Q: A tyrosine is the only aromatic residue at the binding site on this target, an ArnR1-like winged helix-turn-helix protein from Archaeoglobus. The binder is a nanobody, and both chains are numbered sequentially.

The target sequence is MAEMRRSKIEIMAEILQTCSGNGVNITKIVYRVNLNSKVAQDYINCLLKEGFIEPVTDGKRTKYRTTEKGREFIQKFSEIEEDLQALKNAVENSIF

The starting nanobody is QVQLVESGGGLVRTGGSLRLSCAASGSISYITVFKWYRQAPGLQREWIATILTGGVVVYASSVEGRFTGSRENEETVYLYLNNLEPEDTAVYYCEVELLMEGESYWGQGTQVTVSS

A model of the two together, with the target as the first chain:
């Protein structure tokens, strides 16, 4: 039986969660989200361009940190997932 | 190893423009981030821009709107200096960070001199 693949949006949400707080380097993202480095960079580029993560640029190592926009996205995504689960349950329990 | 060369500096009048280049050489097949800095005589080195993979650029507030960074590829980036002022006179340095390796390399710098 084939394993279900994560959607691109699910992967983006995992990256945003991983980068919450003080920020992390690309190596931690690669390990925590289970991606190869090139794929991880493609997602990171997209999240940077859209303002969901930001670099921590102090002249030392480059880290990525989830922005307020990114935190708001995670919250909205979680709420939608809860609503979808509730709708799925309602359909499964429907007599109609 | 990686070697880094800046170029494009020179003498320019107030209001003028320059394009700086930073080129990395060596066996580079890596994910890179480039950073631009400058250092005026007697002052500390000042970060001015970071050019991320994918071409996203972050600027220091002191240069935002006047300077533009761009990425050609994983080995070469540019910094366009517009509306130059005498206060922009400095040696401009480039740094490349190899993200997966956690190593950084610096160039020798290129002099920018802005006359009134």
């Amino acid at each position: 039986m084939a394993e279900m693949r994560r959607s691109k949006i699910e992967i983006m949400a995992e990256i945003l969660q991983t980068c919450s707080g003080n920020g992390v380097n690309i190596t931690k993202i690669v390990y925590r989200v289970n991606l190869n480095s090139k794929v991880a960079q493609d997602y990171i580029n997209c999240l940077l361009k859209e303002g969901f993560i930001e670099p921590v640029t102090d002249g030392k190592r480059t880290k990525y940190r989830t922005t307020e926009k990114g935190r708001e996205f995670i919250q909205k995504f979680s709420e939608i997932e809860e609503d979808l689960q509730a709708l799925k349950n309602a359909v499964e329990n429907s007599i109609f | 190893q990686v070697q880094l060369v800046e170029s494009g500096g020179g003498l320019v009048r107030t209001g003028g423009s320059l394009r700086l280049s930073c080129a990395a050489s060596g066996s580079i097949s890596y994910i890179t981030v480039f950073k631009w800095y400058r250092q005026a005589p007697g002052l500390q080195r000042e970060w001015i821009a970071t050019i991320l993979t994918g071409g996203v650029v972050v600027y220091a507030s002191s240069v935002e709107g006047r300077f533009t960074g761009s990425r050609e590829n994983e080995e070469t980036v540019y910094l366009y200096l517009n509306n130059l002022e005498p206060e922009d006179t400095a040696v401009y340095y480039c740094e490349v960070e190899l993200l997966m390796e956690g190593e950084s390399y610096w160039g020798q710098g290129t002099q920018v001199t802005v006359s009134s």

What surrounds that tyrosine?

A: The target's Y64 lies on a strand, and the site spans helices carrying I26, S37, Q41, N45 and L48 and a loop carrying K60, R61 and T62. All structures and effects here come from a prediction model, and real binding may differ.

Q: The first trial is G102->E in the nanobody's CDR3, where glycine has no steady target contact. Which direction does predicted binding move?

A: Upward. E102 forms a salt bridge with the target's R61 and a hydrogen bond to its T27, so the gain probably comes from an acid reaching a basic loop. This becomes the working design.

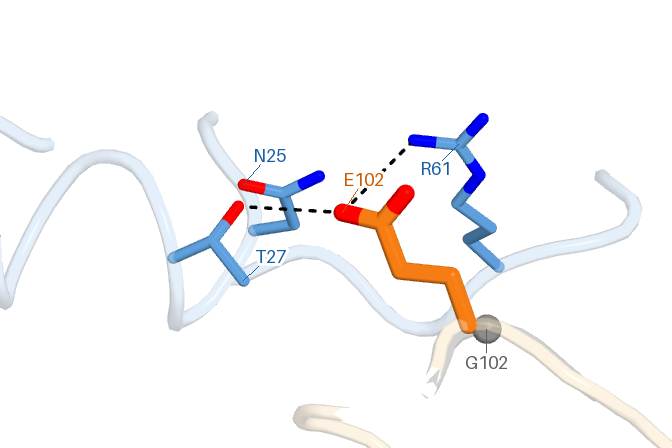
G102->E near the target's N25, T27 and R61, with the old side chain gray, the new one orange and target residues blue. These views use one predicted model apiece and draw its polar contacts as dashes; the text counts only contacts that most of the models share.

Q: Binder L52 rests on the target's L48 and P55, T53 touches its Q41 and hydrogen-bonds to N45, and M100 lies against its I26, T27, V30 and S37. Would L52->F, T53->N and M100->F together be an upgrade?

A: No, a predicted downgrade. F52 adds contact with target T62 and Y64, but N53 bonds to Q41 instead of N45, and F100 keeps only S37. Those losses may outweigh the gain, though no single mutation can be blamed.

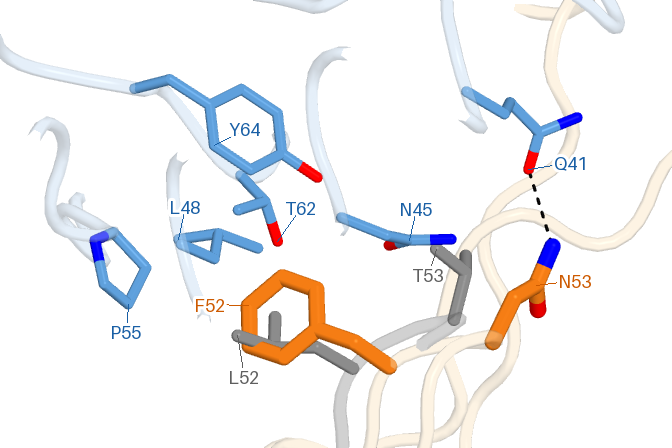
L52->F and T53->N among the target's Q41, N45, L48, P55 and Y64.

Q: In CDR3, S104 only grazes the target's K60. Is S104->K harmful or helpful?

A: Very harmful, apparently: the model finds no reliable bound arrangement. A positive charge beside the target's K60 and R61 is plausibly repelled.

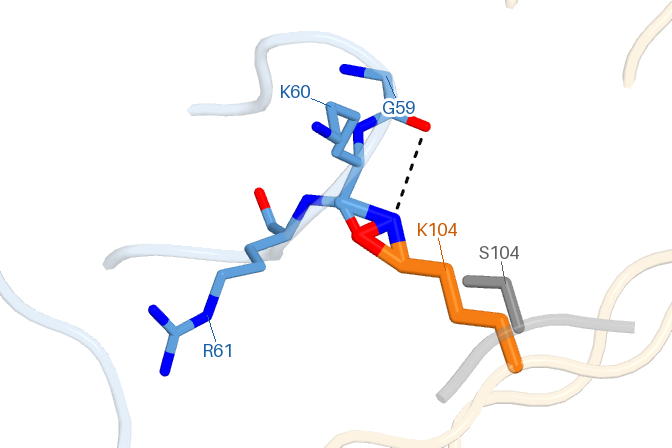
S104->K beside the target's K60 and R61.

Q: Also in CDR3, E97 touches the target's R61 and hydrogen-bonds to its T62, L99 leans on its I26, and E102 pairs with R61 and T27. Do E97->R, L99->F and E102->S make the binder stickier?

A: No, far less sticky in the prediction, with no dependable complex. Removing two acids and adding an arginine by the basic loop looks unfavorable, but the phenylalanine could be responsible too.

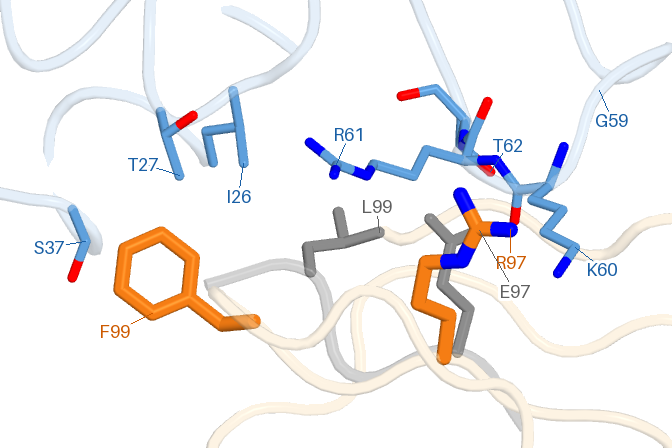
L99->F and E97->R laid onto the earlier pose, near the target's I26, K60, R61 and T62.

Q: In CDR1, I31 touches the target's S37 and Q41, while T32 has no steady partner. In CDR2, L52 still rests on target L48 and P55. Are I31->N, T32->S and L52->Q enhancing, neutral or detrimental?

A: Enhancing for predicted affinity. N31 hydrogen-bonds to the target's Q41 and to both the side chain and backbone of S37. Q52 keeps L48 and bonds to Y64, while S32 stays unengaged. Binder Y30 also settles against target K38, Q41 and D42, although the bonds from binder T53 to N45 and E102 to T27 disappear. Amides seem to suit these polar partners better than hydrocarbon does. All three mutations join the working design.

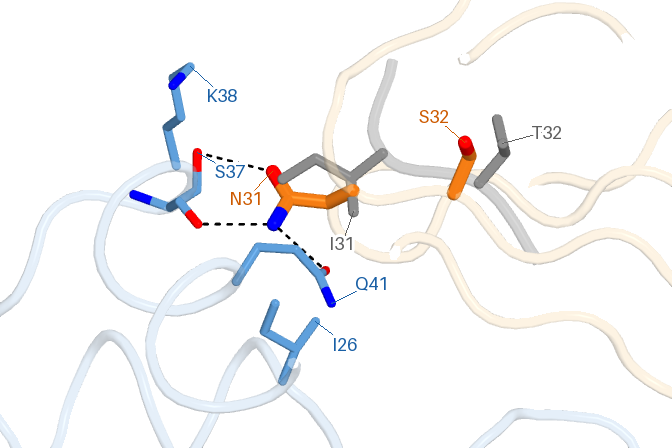
I31->N and T32->S by the target's I26, S37, K38 and Q41.

Q: Binder S104 now has no steady contact. Which way does binding go with S104->F?

A: Nowhere; the prediction stays roughly flat. F104 lies against the target's K60 and R61 without evident benefit, and serine stays. Since a large ring is tolerated, lysine's trouble here was probably its charge.

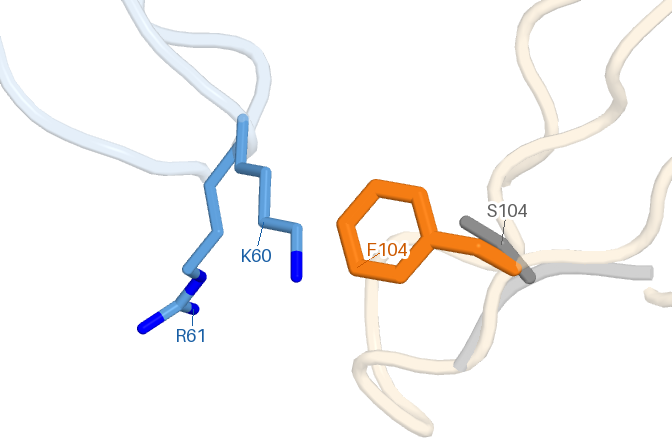
S104->F against the target's K60 and R61.

Q: Binder M100 covers the target's I26, T27, V30 and S37. Suppose M100->F is made alone. Is that an upgrade?

A: No, the model expects a downgrade. The ring loses target T27, and binder N31 loses I26 and its bond to the S37 backbone. Flexible methionine may fit this patch in a way that a rigid ring cannot.

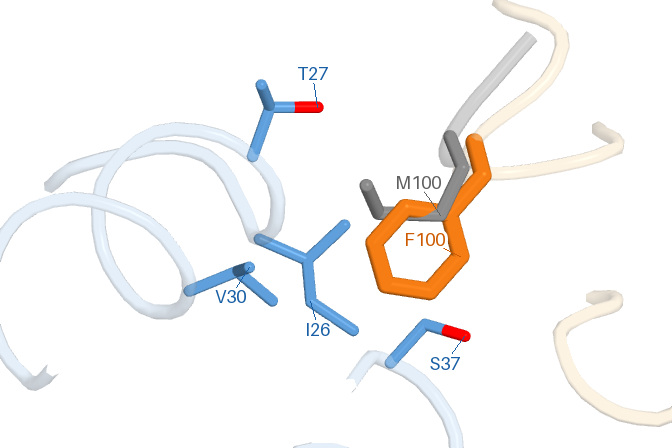
M100->F by the target's I26, T27, V30 and S37.

Q: Binder S32 has no steady partner, G54 just brushes the target's N45, and E102 now only skims its N25, T27 and R61. Are S32->R, G54->S and E102->G harmful or helpful?

A: Severely harmful, by the prediction, leaving no trustworthy pose. Such light contacts explain little. Added bulk at 32 or 54, or the lost negative charge, could each contribute.

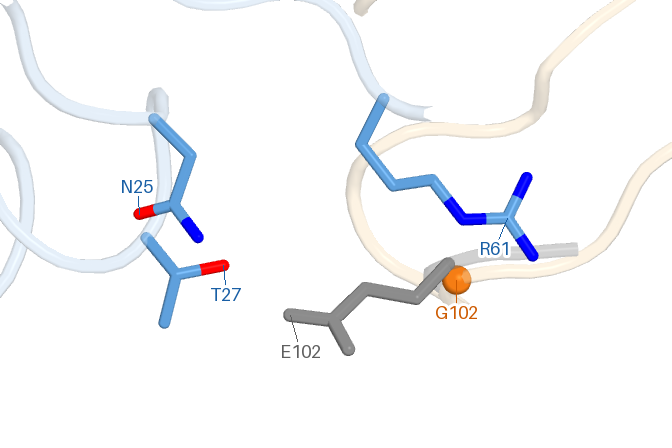
E102->G laid onto the earlier pose, near the target's N25, T27 and R61.

Q: Binder L99 leans on the target's I26. Does L99->F alone make it stickier?

A: No, it is predicted to be much less sticky, and cannot be placed with confidence. The space may be too tight for a ring. This mutation could by itself account for the earlier collapse with E97->R and E102->S.

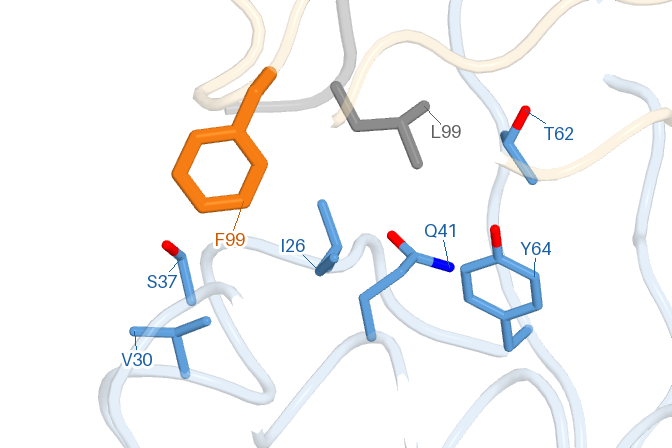
L99->F among the target's I26, S37, Q41, T62 and Y64.

Q: Binder N31 touches the target's I26 and hydrogen-bonds to its Q41, S37 and the S37 backbone. How would you classify N31->H?

A: Detrimental to modelled affinity. Histidine still bonds to S37 and Q41 but misses the backbone and I26, and binder M100 slips off target T27. The ring probably cannot reproduce the small amide's geometry.

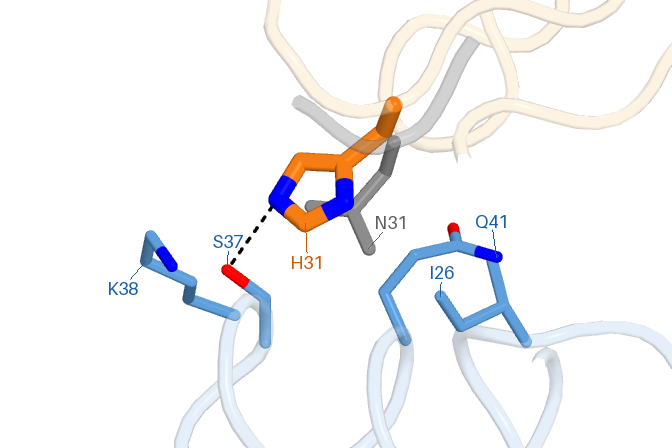
N31->H facing the target's I26, S37 and Q41.

Q: Back at binder L99, next to the target's I26, where does L99->E take binding?

A: Sharply downward in the model, with no credible complex. A charge against a hydrophobic side chain is likely costly. With phenylalanine also failing, the position seems to need both leucine's shape and its nonpolar character.

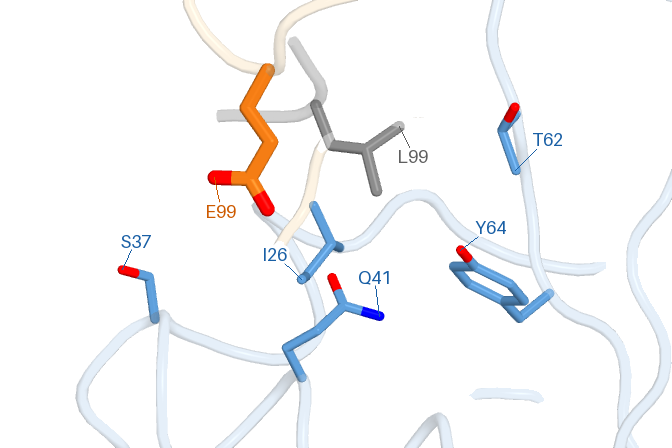
L99->E laid onto the earlier pose, near the target's I26, T62 and Y64.

Q: N31->Q lengthens the binder amide that engages the target's I26, S37 and Q41. Would that be an upgrade?

A: No, a computed downgrade. Q31 keeps both kinds of bond to S37 but loses I26 and the bond to Q41, even as binder T53 gains bonds to target Q41 and N45. Like histidine, glutamine seems too large to satisfy all of asparagine's partners at once.

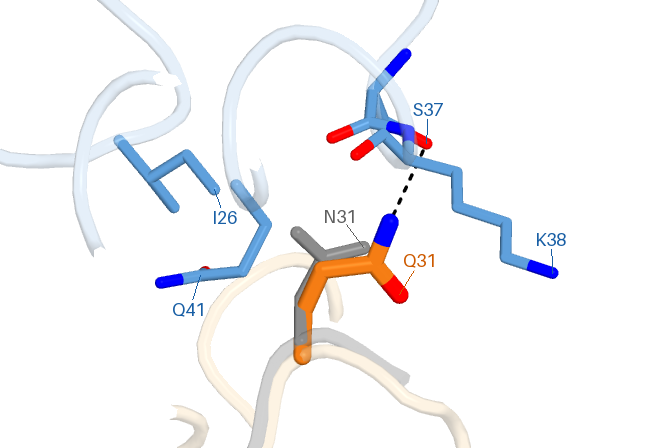
N31->Q facing the target's I26, S37 and Q41.

Q: Binder Y30 lies along the target's K38 and Q41 and hydrogen-bonds to its D42. M100 covers the patch around target I26, and E103 has no steady contact. Do Y30->N, M100->L and E103->H hurt or help?

A: They hurt, the model suggests. N30 hardly reaches target K38, L100 keeps only I26 and S37, and H103 merely grazes R61. Binder N31 also loses its bonds to S37. Shorter side chains at 30 and 100 probably cover too little, but the effects cannot be separated.

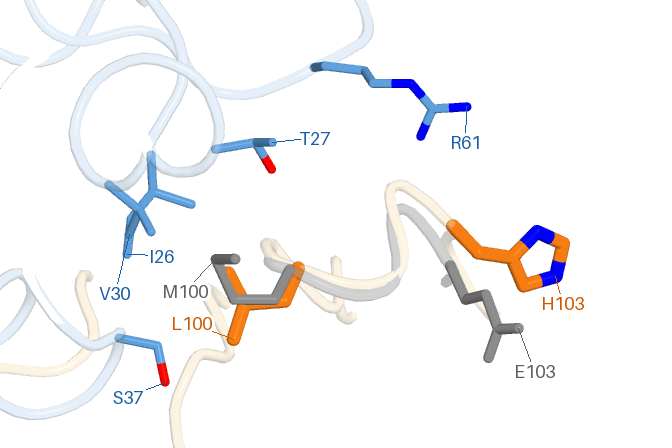
M100->L and E103->H near the target's I26, V30, S37 and R61.

Q: In CDR2, G54 just brushes the target's N45. Does G54->N give a stickier binder?

A: No, far less sticky by prediction, with no convincing pose. The target helix may leave no room for a side chain, or the CDR2 turn may need glycine's backbone freedom. Either would also fit the failed variant containing G54->S.

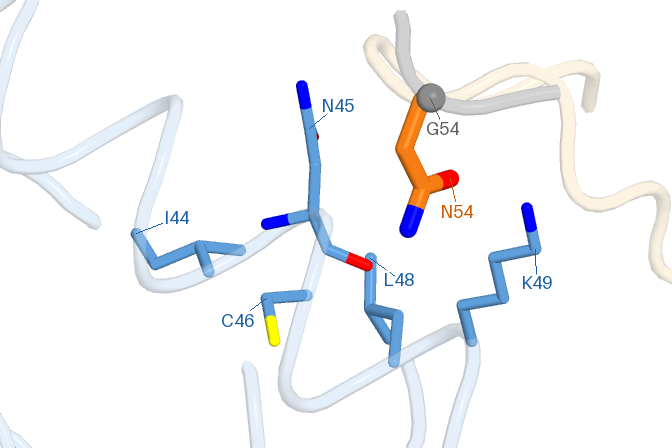
G54->N laid onto the earlier pose, beside the target's N45, L48 and K49.

Q: Its neighbor T53 now touches only the target's Q41. Is T53->S enhancing, neutral or detrimental?

A: Enhancing, as modelled. S53 keeps Q41 and restores the hydrogen bond to target N45. Binder Y30 bonds to N45 too, while Q52 reaches target P55 and L99 reaches T62. Dropping a methyl group perhaps lets the loops seat more closely. The working design takes the serine.

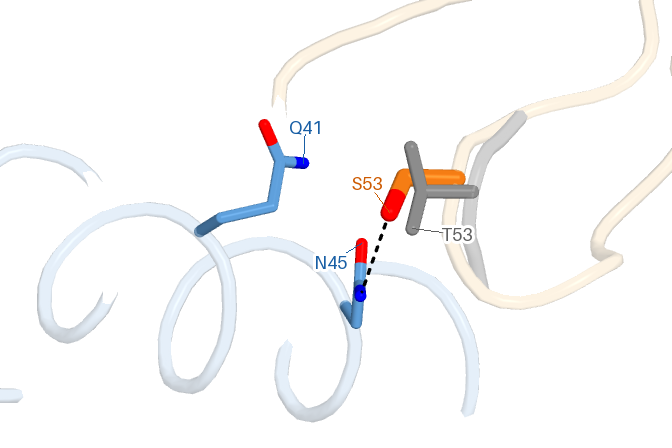
T53->S beside the target's Q41 and N45.

Q: In CDR1, V33 makes only glancing contact with the target's T62 and Y64. Which direction does binding move with V33->W?

A: Steeply downward in the prediction, and no reliable complex forms. Light contact need not mean spare room, and tryptophan probably crowds the interface.

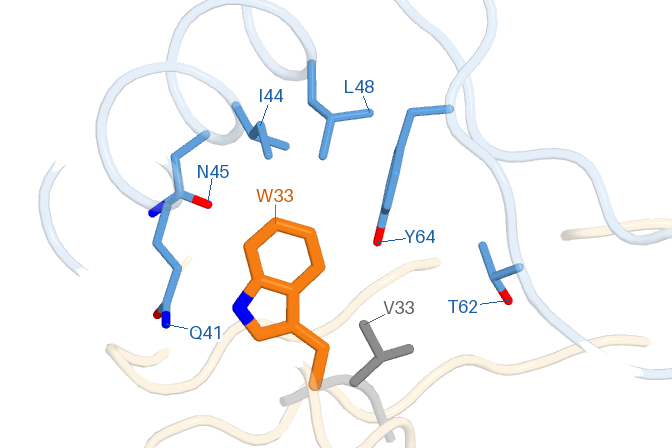
V33->W among the target's Q41, L48, T62 and Y64.

Q: Binder N31 hydrogen-bonds to the target's S37 and Q41, S53 bonds to its N45, and V58 sits on its P55 and T57. Would N31->I, S53->V and V58->E be an upgrade?

A: No, a large predicted downgrade. I31 and V53 keep their packing but make no hydrogen bonds, and E58 scarcely meets target P55. Binder Y30 also loses its hold on target K38, Q41 and D42. The trio seems to strip polar partners from the helix while putting a charge where a nonpolar group sat.

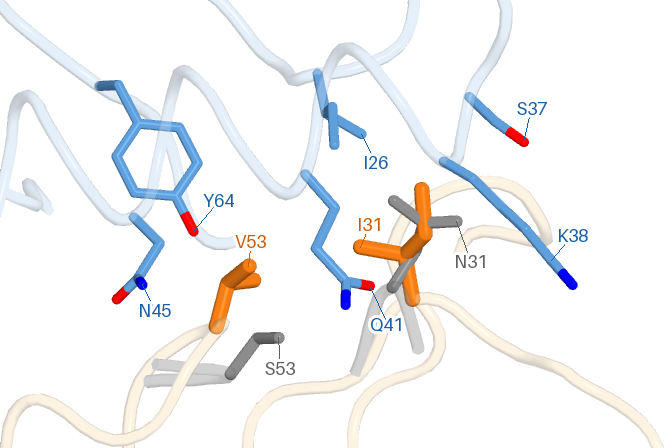
N31->I and S53->V facing the target's S37, Q41 and N45.

Q: Binder Q52 touches the target's L48, P55 and Y64, and hydrogen-bonds to that tyrosine. Is the reversion Q52->L harmful or helpful?

A: Harmful, according to the model. Leucine keeps L48 and P55 but loses Y64, and hydrogen bonds from binder Y30 to N45 and N31 to S37 go too. Glutamine likely earns its place by combining packing with a bond to the tyrosine.

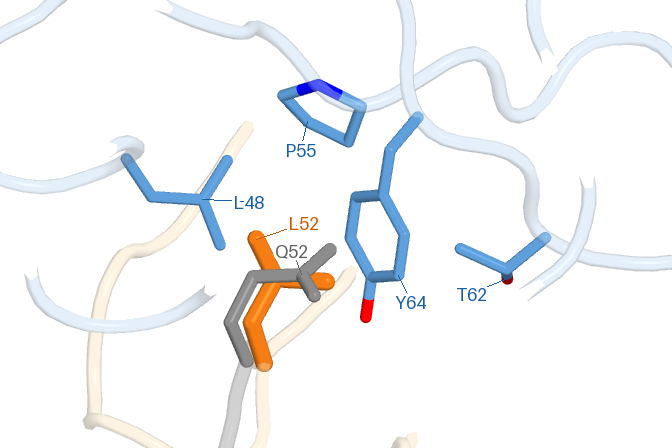
Q52->L by the target's L48, P55 and Y64.

Q: Binder Y30 hydrogen-bonds to the target's D42 and N45, S53 also bonds to N45, and the backbone of E102 bonds to its R61. Do Y30->K, S53->L and E102->L make the binder stickier?

A: No, the prediction is far less sticky, without a dependable pose. Both hydroxyls facing the helix vanish, a lysine arrives near target K38, and an acid leaves the basic loop. Any of these might matter.

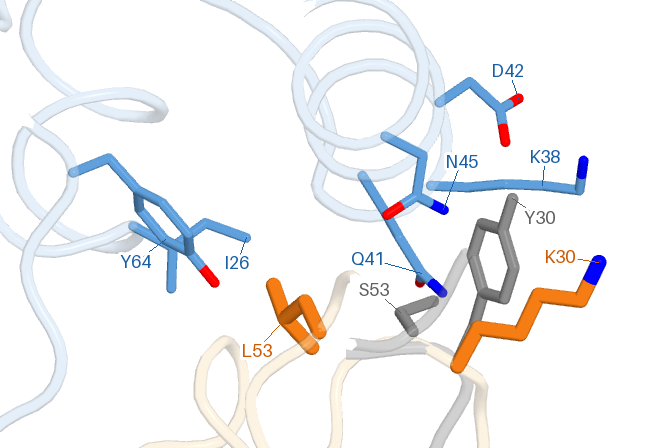
Y30->K and S53->L near the target's K38, Q41, D42 and N45.

Q: Which design comes out best overall?

A: The one carrying G102->E, I31->N, T32->S, L52->Q and T53->S, which is predicted to bind far better than the start, with a confidently modelled interface.

Its sequence is QVQLVESGGGLVRTGGSLRLSCAASGSISYNSVFKWYRQAPGLQREWIATIQSGGVVVYASSVEGRFTGSRENEETVYLYLNNLEPEDTAVYYCEVELLMEEESYWGQGTQVTVSS

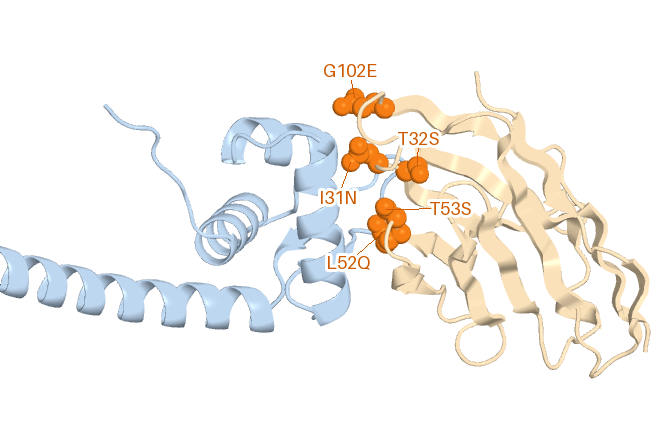
The final complex, with the target pale blue, the binder pale orange and side chains that differ from the start as orange spheres.

Q: So what does this target want from a binder?

A: The predictions favor well-sized polar groups along the target's helix from S37 to N45: binder Y30 for D42 and N45, N31 for S37 and Q41, and S53 for N45. Binder Q52 supplies an amide for the target's Y64. Nonpolar contact comes from binder L99 and flexible M100 around target I26, and from V56 and V58 over target L48 and P55.

By the target's basic loop, the predictions favor acids. Binder E97 hydrogen-bonds to T62, though it is never changed alone, and E102 improves on glycine, though only its backbone bond to R61 remains in the final model.

They disfavor lysine at binder position 104, a ring or an acid at 99, phenylalanine at 100, tryptophan at 33, larger replacements for N31 and a side chain at 54. Extra contact alone brings no expected gain here; the favored side chains fit the available space and meet the target's hydrogen-bonding groups.